The target, a probable bacterial nicotinate-nucleotide adenylyltransferase, had the sequence MAAPLLLYGGTFDPPHAAHGRLPQLAAKAIGASRVVWIPAAQNPLRTERSAPPSDRIAMLRALLAGNADAEIDQRELQRGGPSYFVDTLRSFRAEDAKTPLRFLIGADQALQFRRWHDWESILDLADPVIAPRPPHDRLALEVVLEQLDEGQSRPGWWRGSVLDLPLDDASATKLREALSDSDEAALEAGIPESVLSVIRDRGLYGRSNA

The starting binder, a 75-residue minibinder, had the sequence MSEEKKRRLEEVADELAELGEEAEKLIASPPSLNGDEDWDLSDEIKKLFDEQFEIVSNYSPEEREFLLRIIRRRR

Predicted structure:
């Protein structure tokens, strides 16, 4: 009976339509009724071009404004010192001892997941949901994940966790170029007008109201 | 699927295994990064995974499923 809680971490810099839609699709696929967007803490020395946390939150709120059920949780941004996802999971578990926890990550995150701080404890606390990255589908990602060494402490931890989503490769492919071109290109590639309005109002990424 | 294609997929699995072994060495090696690097691949690891994705992209979904069965059988 306990529907899982789906946790979705990301930098959201900027957020785009897939950041709003992908967690909803994942939640439907796993039977979760709640999704919590968790903006990640950023080390300023390692993300010189990242928008400030307050701007990323404003953009994320704009992205999610049409979703009355969306929850944005800022606990990672409010912690002092290093902010690790395992600590985020422990804090959710401390608040609710029973609800199953799931966390949504992308393909690049899954491929390097064993480099995450205390990754084995993460898997003791929550089960992943893995989104393939266009143009590579679920099967392609699974083939690559399967090559990782089984001598690890959690062999095959990702099996059964990769979504089989009908993602449009053309939309994902256009986003990178659109951010460098124009407002019209960005809209076409998947950055909603609501997010672009925040970008212009705050002068982010070289854009501003004329 | 023809027997010739199946034999070719066995050879593809060998090539992927070599790339995977290289990637595994890099994943297992220090430094262990804190959470603010969880979202990026290192350039060296990314290159090895991209080579594997390029190889796999040449095959149909049916061929990828067969390839996955080959890989799992060998473990």
């Amino acid at each position: 009976m306990a529907a899982p809680l789906l946790l979705y971490g990301g930098t959201f810099d900027p957020p785009h339509a897939a950041h709003g839609r992908l967690p909803q699709l994942a939640a439907k696929a796993i039977g979760a009724s709640r999704v919590v967007w968790i903006p990640a803490a950023q080390n300023p020395l390692r993300t010189e071009r990242s928008a400030p946390p307050s701007d990323r939150i404003a953009m994320l709120r704009a992205l999610l404004a049409g979703n009355a059920d969306a929850e944005i949780d800022q606990r990672e941004l409010q912690r002092g010192g290093p902010s690790y996802f395992v600590d985020t999971l422990r804090s959710f578990r401390a608040e609710d001892a029973k609800t199953p926890l799931r966390f949504l990550i992308g393909a690049d995150q899954a491929l390097q997941f064993r480099r995450w701080h205390d990754w084995e404890s993460i898997l003791d606390l929550a089960d992943p949901v893995i989104a393939p990255r266009p143009p590579h589908d679920r099967l392609a990602l699974e083939v690559v994940l399967e090559q990782l060494d089984e001598g690890q402490s959690r062999p095959g931890w990702w099996r059964g966790s990769v979504l089989d989503l009908p993602l449009d490769d053309a939309s994902a492919t256009k986003l990178r170029e659109a951010l460098s071109d124009s407002d019209e290109a960005a809209l076409e590639a998947g950055i909603p007008e609501s997010v672009l309005s925040v970008i212009r109002d705050r002068g982010l990424y070289g854009r501003s109201n004329a | 699927m023809s027997e010739e294609k199946k034999r070719r997929l066995e050879e593809v699995a060998d090539e992927l295994a070599e790339l995977g072994e290289e990637a595994e060495k890099l994943i297992a090696s220090p430094p262990s990064l804190n959470g603010d690097e969880d979202w990026d691949l290192s350039d060296e690891i990314k290159k090895l995974f991209d080579e594997q994705f390029e190889i796999v992209s040449n095959y149909s979904p049916e061929e990828r499923e067969f390839l996955l069965r080959i890989i799992r059988r060998r473990r």

The site centred on a target helix bearing Leu139, Val143, Val144 and Leu148 among acidic residues, with a neighbouring patch around Leu111, Gln112 and Arg115. The binder met it with three helices and a long loop. All structures and binding outcomes here came from computation, and none was measured. Each round made several swaps in the template, the best binder up to that point.

The first round swapped Leu26 to Asn, Ile45 to Thr, Phe49 to Val and Arg72 to Lys, and binding was predicted to weaken greatly. Val49 hardly reached the target's Leu111, Val144 and Leu148, which Phe had covered. Asn26 and Thr45 held no contacts, and Lys72 lost the salt bridge to target Glu146.

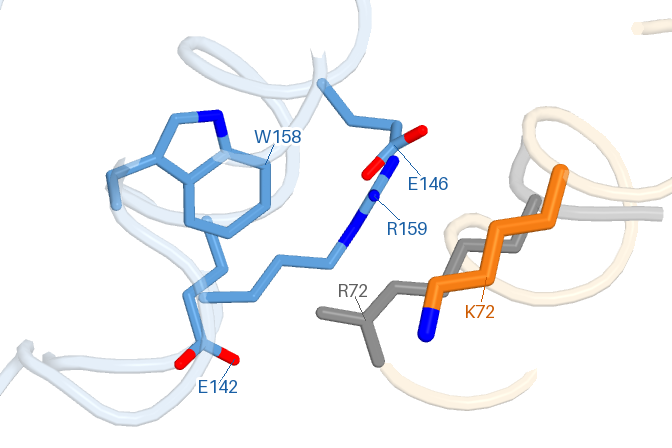
Arg72 to Lys near target Glu146 and Arg159, with the old side chain gray, the new one orange and target residues blue. These views use one predicted model apiece and draw its polar contacts as dashes; a bond that most other predictions lack is treated as absent in the text.

The variant with Gln52 to Met, Leu67 to Tyr, Leu68 to Glu and Arg72 to Gln, modelled in complex, seemed a weaker binder. It adopted a different pose. Met52 and Tyr67 added packing, but Glu68 left the target's Glu142, Val143 and Glu146 for Leu139 and a salt bridge with Arg138, while Gln72 disengaged.

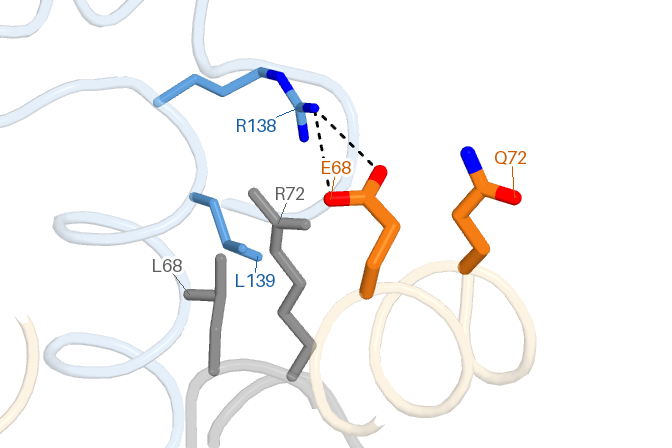
Leu68 to Glu and Arg72 to Gln with target Arg138 and Leu139, the old binder overlaid on the new pose.

Leu33 to Ile, Asn34 to Glu, Leu41 to Glu and Arg75 to Tyr were next compared with the template, and predicted binding was judged about equivalent. In a shifted pose, Glu34 hydrogen-bonded to the target backbone at Phe85 and His117, perhaps offsetting the packing lost at binder position 41. Tyr75 exchanged salt bridges for hydrogen bonds to target Glu146.

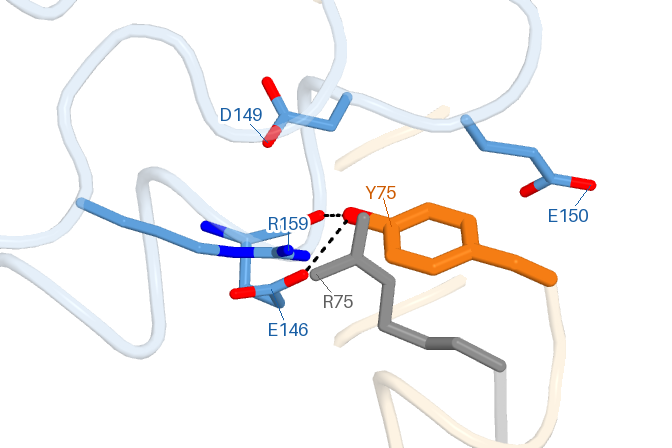
Arg75 to Tyr beside target Glu146, Asp149 and Glu150.

Swapping Leu16 to Ile and Leu68 to Tyr was expected to weaken binding sharply. Ile16 drew away from target Gln147, as did the hydrogen bond from the binder's Ala17 backbone. Tyr68 kept its predecessor's partners and added target Trp158, so the contacts explained little of the decline.

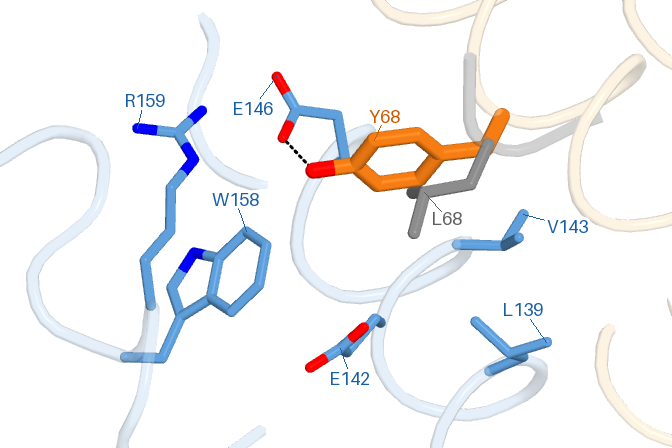
Leu68 to Tyr among target Glu142, Val143, Glu146 and Trp158.

With Ile45 to Gln and Gln52 to Ile, the modelled binder appeared much weaker. Gln45 gave up packing against target Arg115. Ile52 still met target Val144, but the binder's first helix lost its hold on Gln147, suggesting a disturbance beyond the swapped positions.

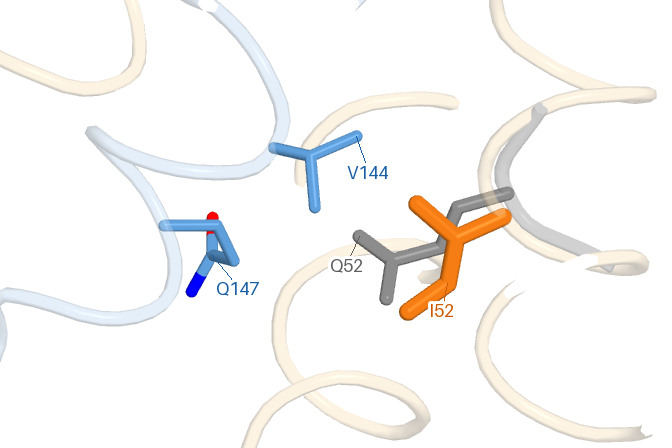
Gln52 to Ile beside target Val144 and Gln147.

The following round combined Glu24 to Asp, Val56 to Ser, Arg64 to Tyr and Arg75 to Glu, and computed binding was roughly level. Asp24 kept the salt bridge to target Arg114 without crowding the like-charged Asp149. Ser56 preserved its packing, and Tyr64 traded a salt bridge to target Asp137 for contact with Val143. Glu75 lost its predecessor's salt bridges.

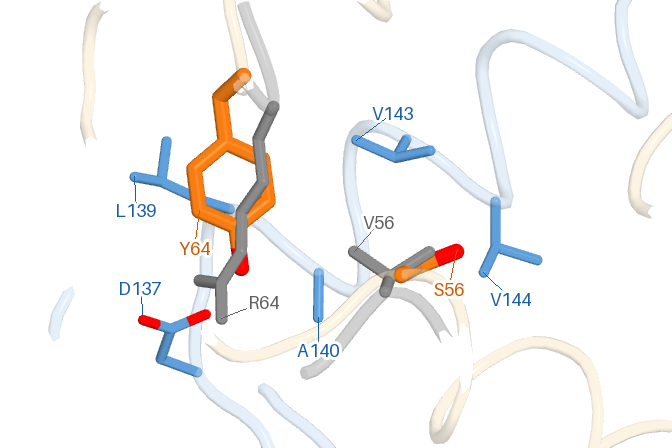
Arg64 to Tyr and Val56 to Ser near target Asp137, Ala140 and Val143, the old binder overlaid on the new pose.

Asp38 to Ser, Gln52 to Arg, Glu65 to Lys and Leu68 to Ile brought a large predicted loss of binding. The last three positions kept their partners, and Arg52 even added a hydrogen bond to target Gln147. The binder's Phe49 slipped off target Val144, but the cause remained unclear.

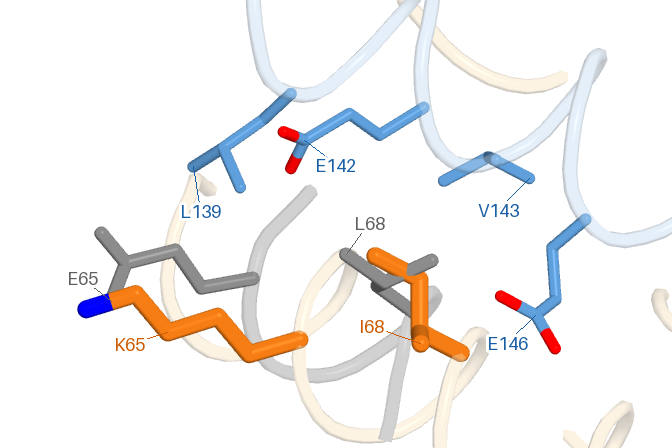
Leu68 to Ile and Glu65 to Lys against target Leu139, Glu142 and Val143.

Modelled with Asp38 to Phe and Ile45 to Lys, the binder seemed little different in strength. The pose shifted, and Phe38 lay against target Arg46, possibly compensating for the positive Lys45 sitting near target Arg115. The starting design still served as the template.

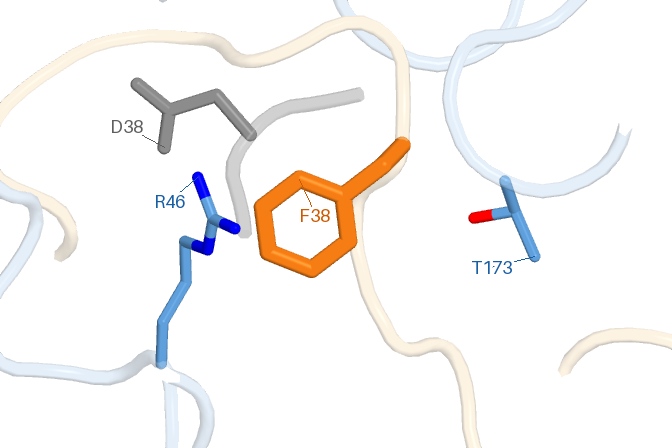
Asp38 to Phe near target Arg46, the old binder overlaid on the new pose.

Glu24 to Arg and Leu33 to Glu were then assessed together, and predicted binding was judged better. Glu24 had paired with target Arg114 but lay close to the negative Asp149. Arg24 instead bridged to target Glu150, hydrogen-bonded to the backbone of Gln147 and Glu150, and packed against Leu148 and Gln152. Since Glu33 only grazed the target, the arginine was the likelier contributor. This variant became the template.

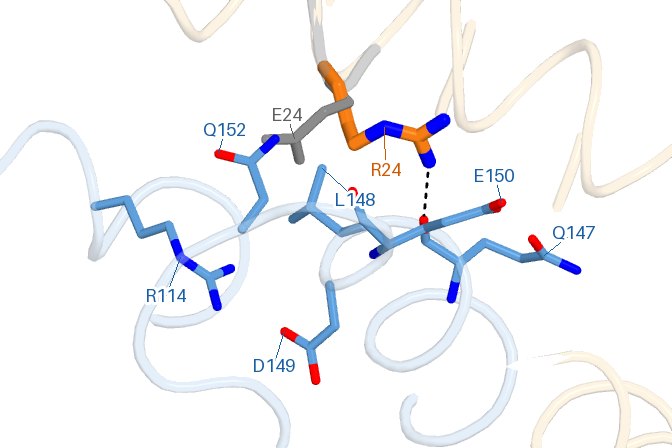
Glu24 to Arg among target Arg114, Gln147, Asp149 and Glu150.

Swapping Ala17 to His and Arg72 to Lys was predicted to weaken binding. His17 hydrogen-bonded to target Glu150, while the binder's Arg24 lost its bond to that residue's backbone. Lys72 again failed to bridge to target Glu146, perhaps lacking arginine's reach.

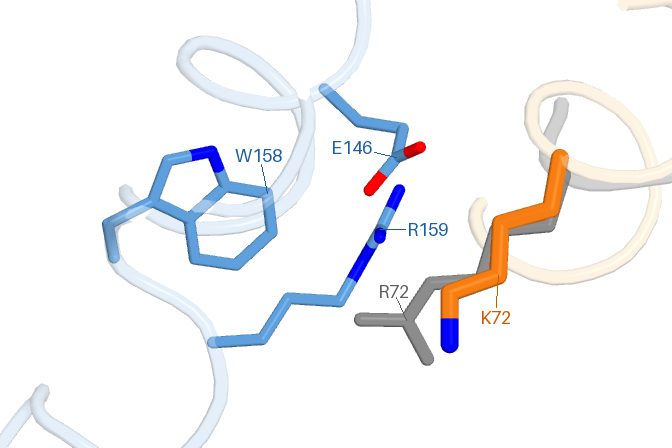
Arg72 to Lys beside target Glu146, Trp158 and Arg159.

The Asp36 to Pro and Leu41 to Met variant appeared, as modelled, a stronger binder. Pro36 settled against target Asn43, and the longer Met41 extended from target Gln112 to Asp108 and Leu111. Binder residues 27, 29 and 37 gained hydrogen bonds, possibly because proline stiffened the loop. Both swaps were carried forward.

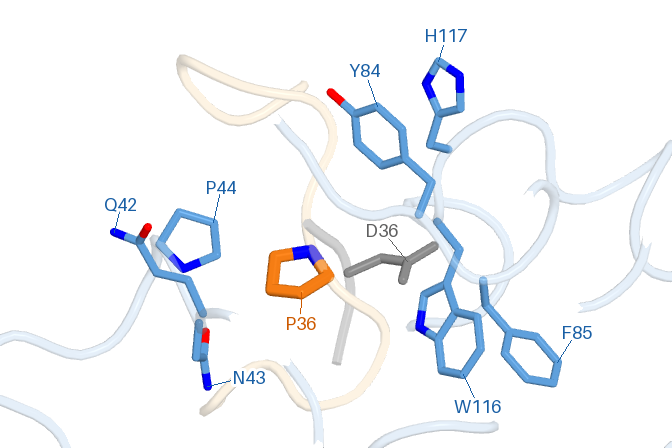
Asp36 to Pro near target Asn43, Tyr84, Phe85 and Trp116.

Phe49 to Leu with Leu68 to Lys was judged about equal to the template in predicted binding. Leu49 retained the target's Leu111 and Leu148 but not Val144. Lys68 still packed against target Val143 and gained a salt bridge to Glu142, though near the positive Arg138.

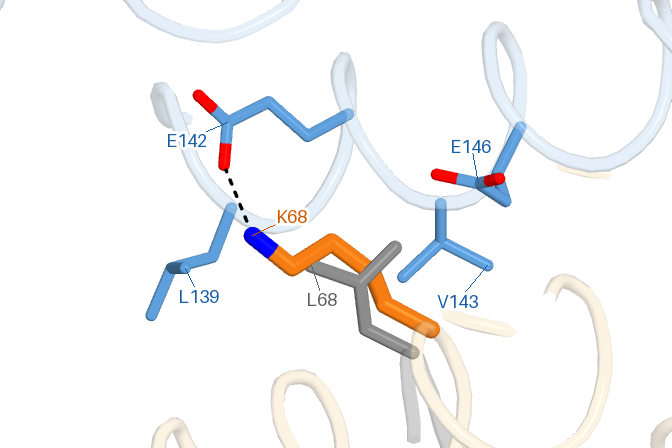
Leu68 to Lys beside target Glu142, Val143 and Glu146.

Trp39 to Met and Ile45 to Met were expected to leave binding essentially unchanged. Met39 maintained contact with target Arg115, and both methionines engaged Gln112. The binder's backbone bonds from residues 27 and 29 to target Arg115 disappeared, perhaps cancelling those gains.

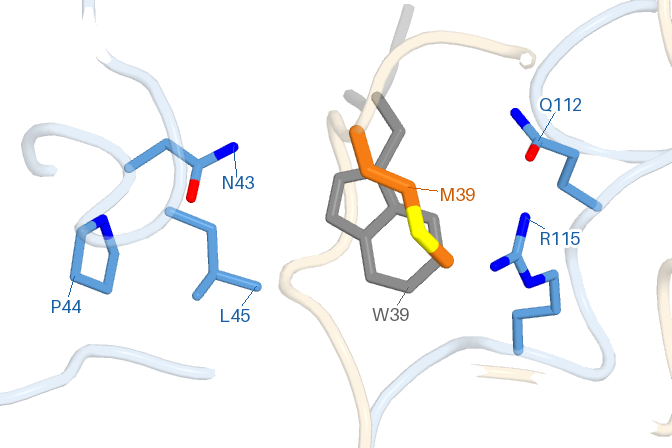
Trp39 to Met near target Gln112 and Arg115.

The model with Arg24 to Asn and Trp39 to Leu also seemed comparable in binding. Asn24 hydrogen-bonded to target Arg114 and the Leu148 backbone, whereas Leu39 made only glancing contact. A positive charge at binder position 24 therefore appeared dispensable.

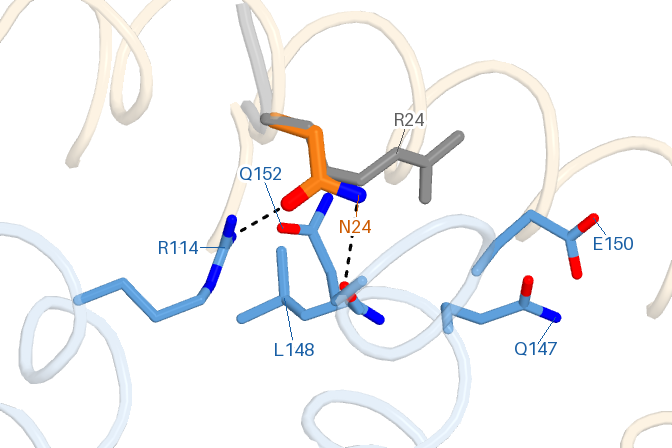
Arg24 to Asn among target Arg114, Leu148 and Glu150.

Pro30 to Gly, Glu33 to Ile, Ile45 to Leu and Leu68 to Lys were evaluated together, and computed binding was better. Where Glu33 had merely brushed target Tyr84, Ile33 packed against Gln112, Arg115 and Trp116 and paired its backbone with those of Arg115 and His117. Leu45 met target Gln112, and Lys68 again bridged to Glu142. Glycine's flexibility may have let the loop settle, since Ile33 had made little contact in an earlier variant with Pro30. No swap was isolated, and all four entered the template.

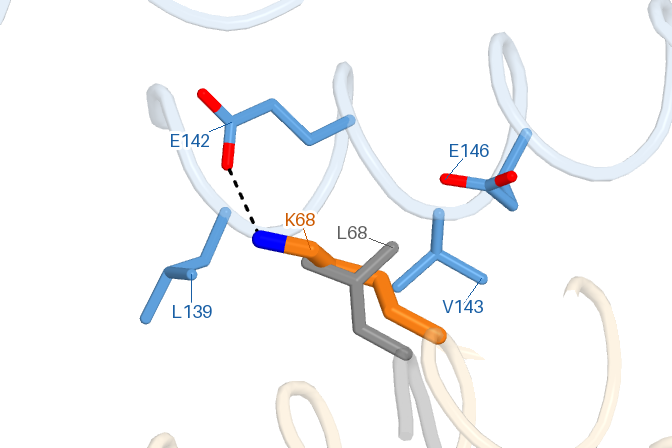
Leu68 to Lys among target Leu139, Glu142, Val143 and Glu146.

Gln52 to Met and Arg74 to Glu were predicted to make little difference to binding. Met52 added target Gln147 to its contact with Val144, while binder position 74 went from marginal contact to none. Some packing by the binder's Ile27 and Asn34 was lost.

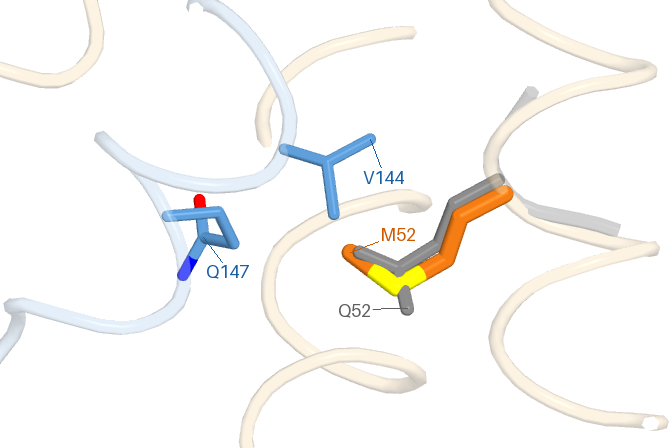
Gln52 to Met beside target Val144 and Gln147.

The variant carrying Ala17 to Pro, Arg64 to His, Arg72 to Phe and Arg75 to Gln was modelled as a far weaker binder. Removing three arginines erased the salt bridges to target Asp137 and Glu146, and their replacements made little or no contact. Proline, which lacks a backbone NH, may also have strained the first helix.

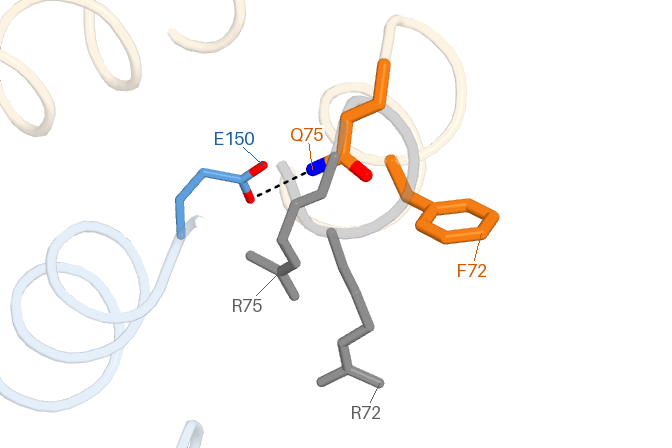
Arg75 to Gln and Arg72 to Phe with target Glu150, the old binder overlaid on the new pose.

The best design was thus the template from the fifteenth round. It carried Arg24, Gly30, Ile33, Pro36, Met41, Leu45 and Lys68, had a confidently modelled interface, and was predicted to bind far better than the start.

Its sequence was MSEEKKRRLEEVADELAELGEEARKLIASGPSINGPEDWDMSDELKKLFDEQFEIVSNYSPEEREFLKRIIRRRR

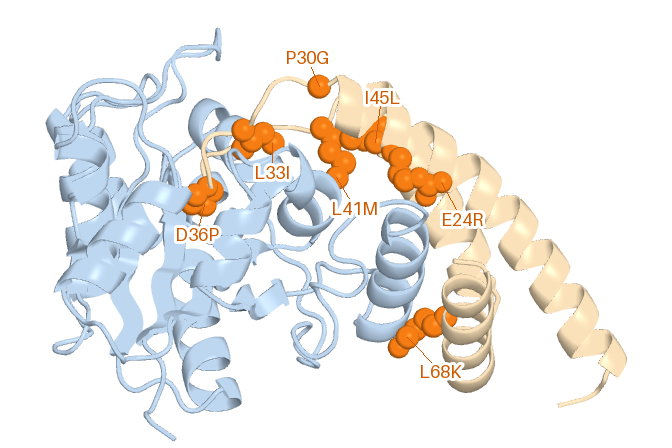
The whole final complex, with the target pale blue, the binder pale orange and side chains differing from the start as orange spheres.

The predictions favored large hydrophobic side chains at binder positions 49 and 53, covering the target's Leu111 and Val144 and their nonpolar neighbours. Leu was tolerated at 49, Val appeared only in a much poorer variant, and Phe53 was never varied. They also favored a closely fitted loop, with Gly30, Ile33, Pro36 and Met41 spanning the region around target Gln112, Arg115 and Trp116, and a hydrogen-bonding side chain, Arg or Asn, at binder position 24.

Along the target's acidic helix, the predictions favored basic residues at binder positions 64, 68, 72 and 75. Arg72 had the most consistent support, since every variant replacing it lost the Glu146 salt bridge and fared worse, whereas 64 and 75 tolerated some alternatives. The choices to avoid were Glu, Tyr or Ile at 68, Thr or Gln at 45, Ile or Arg at 52, and replacement of Ala17, although each was seen only alongside other swaps.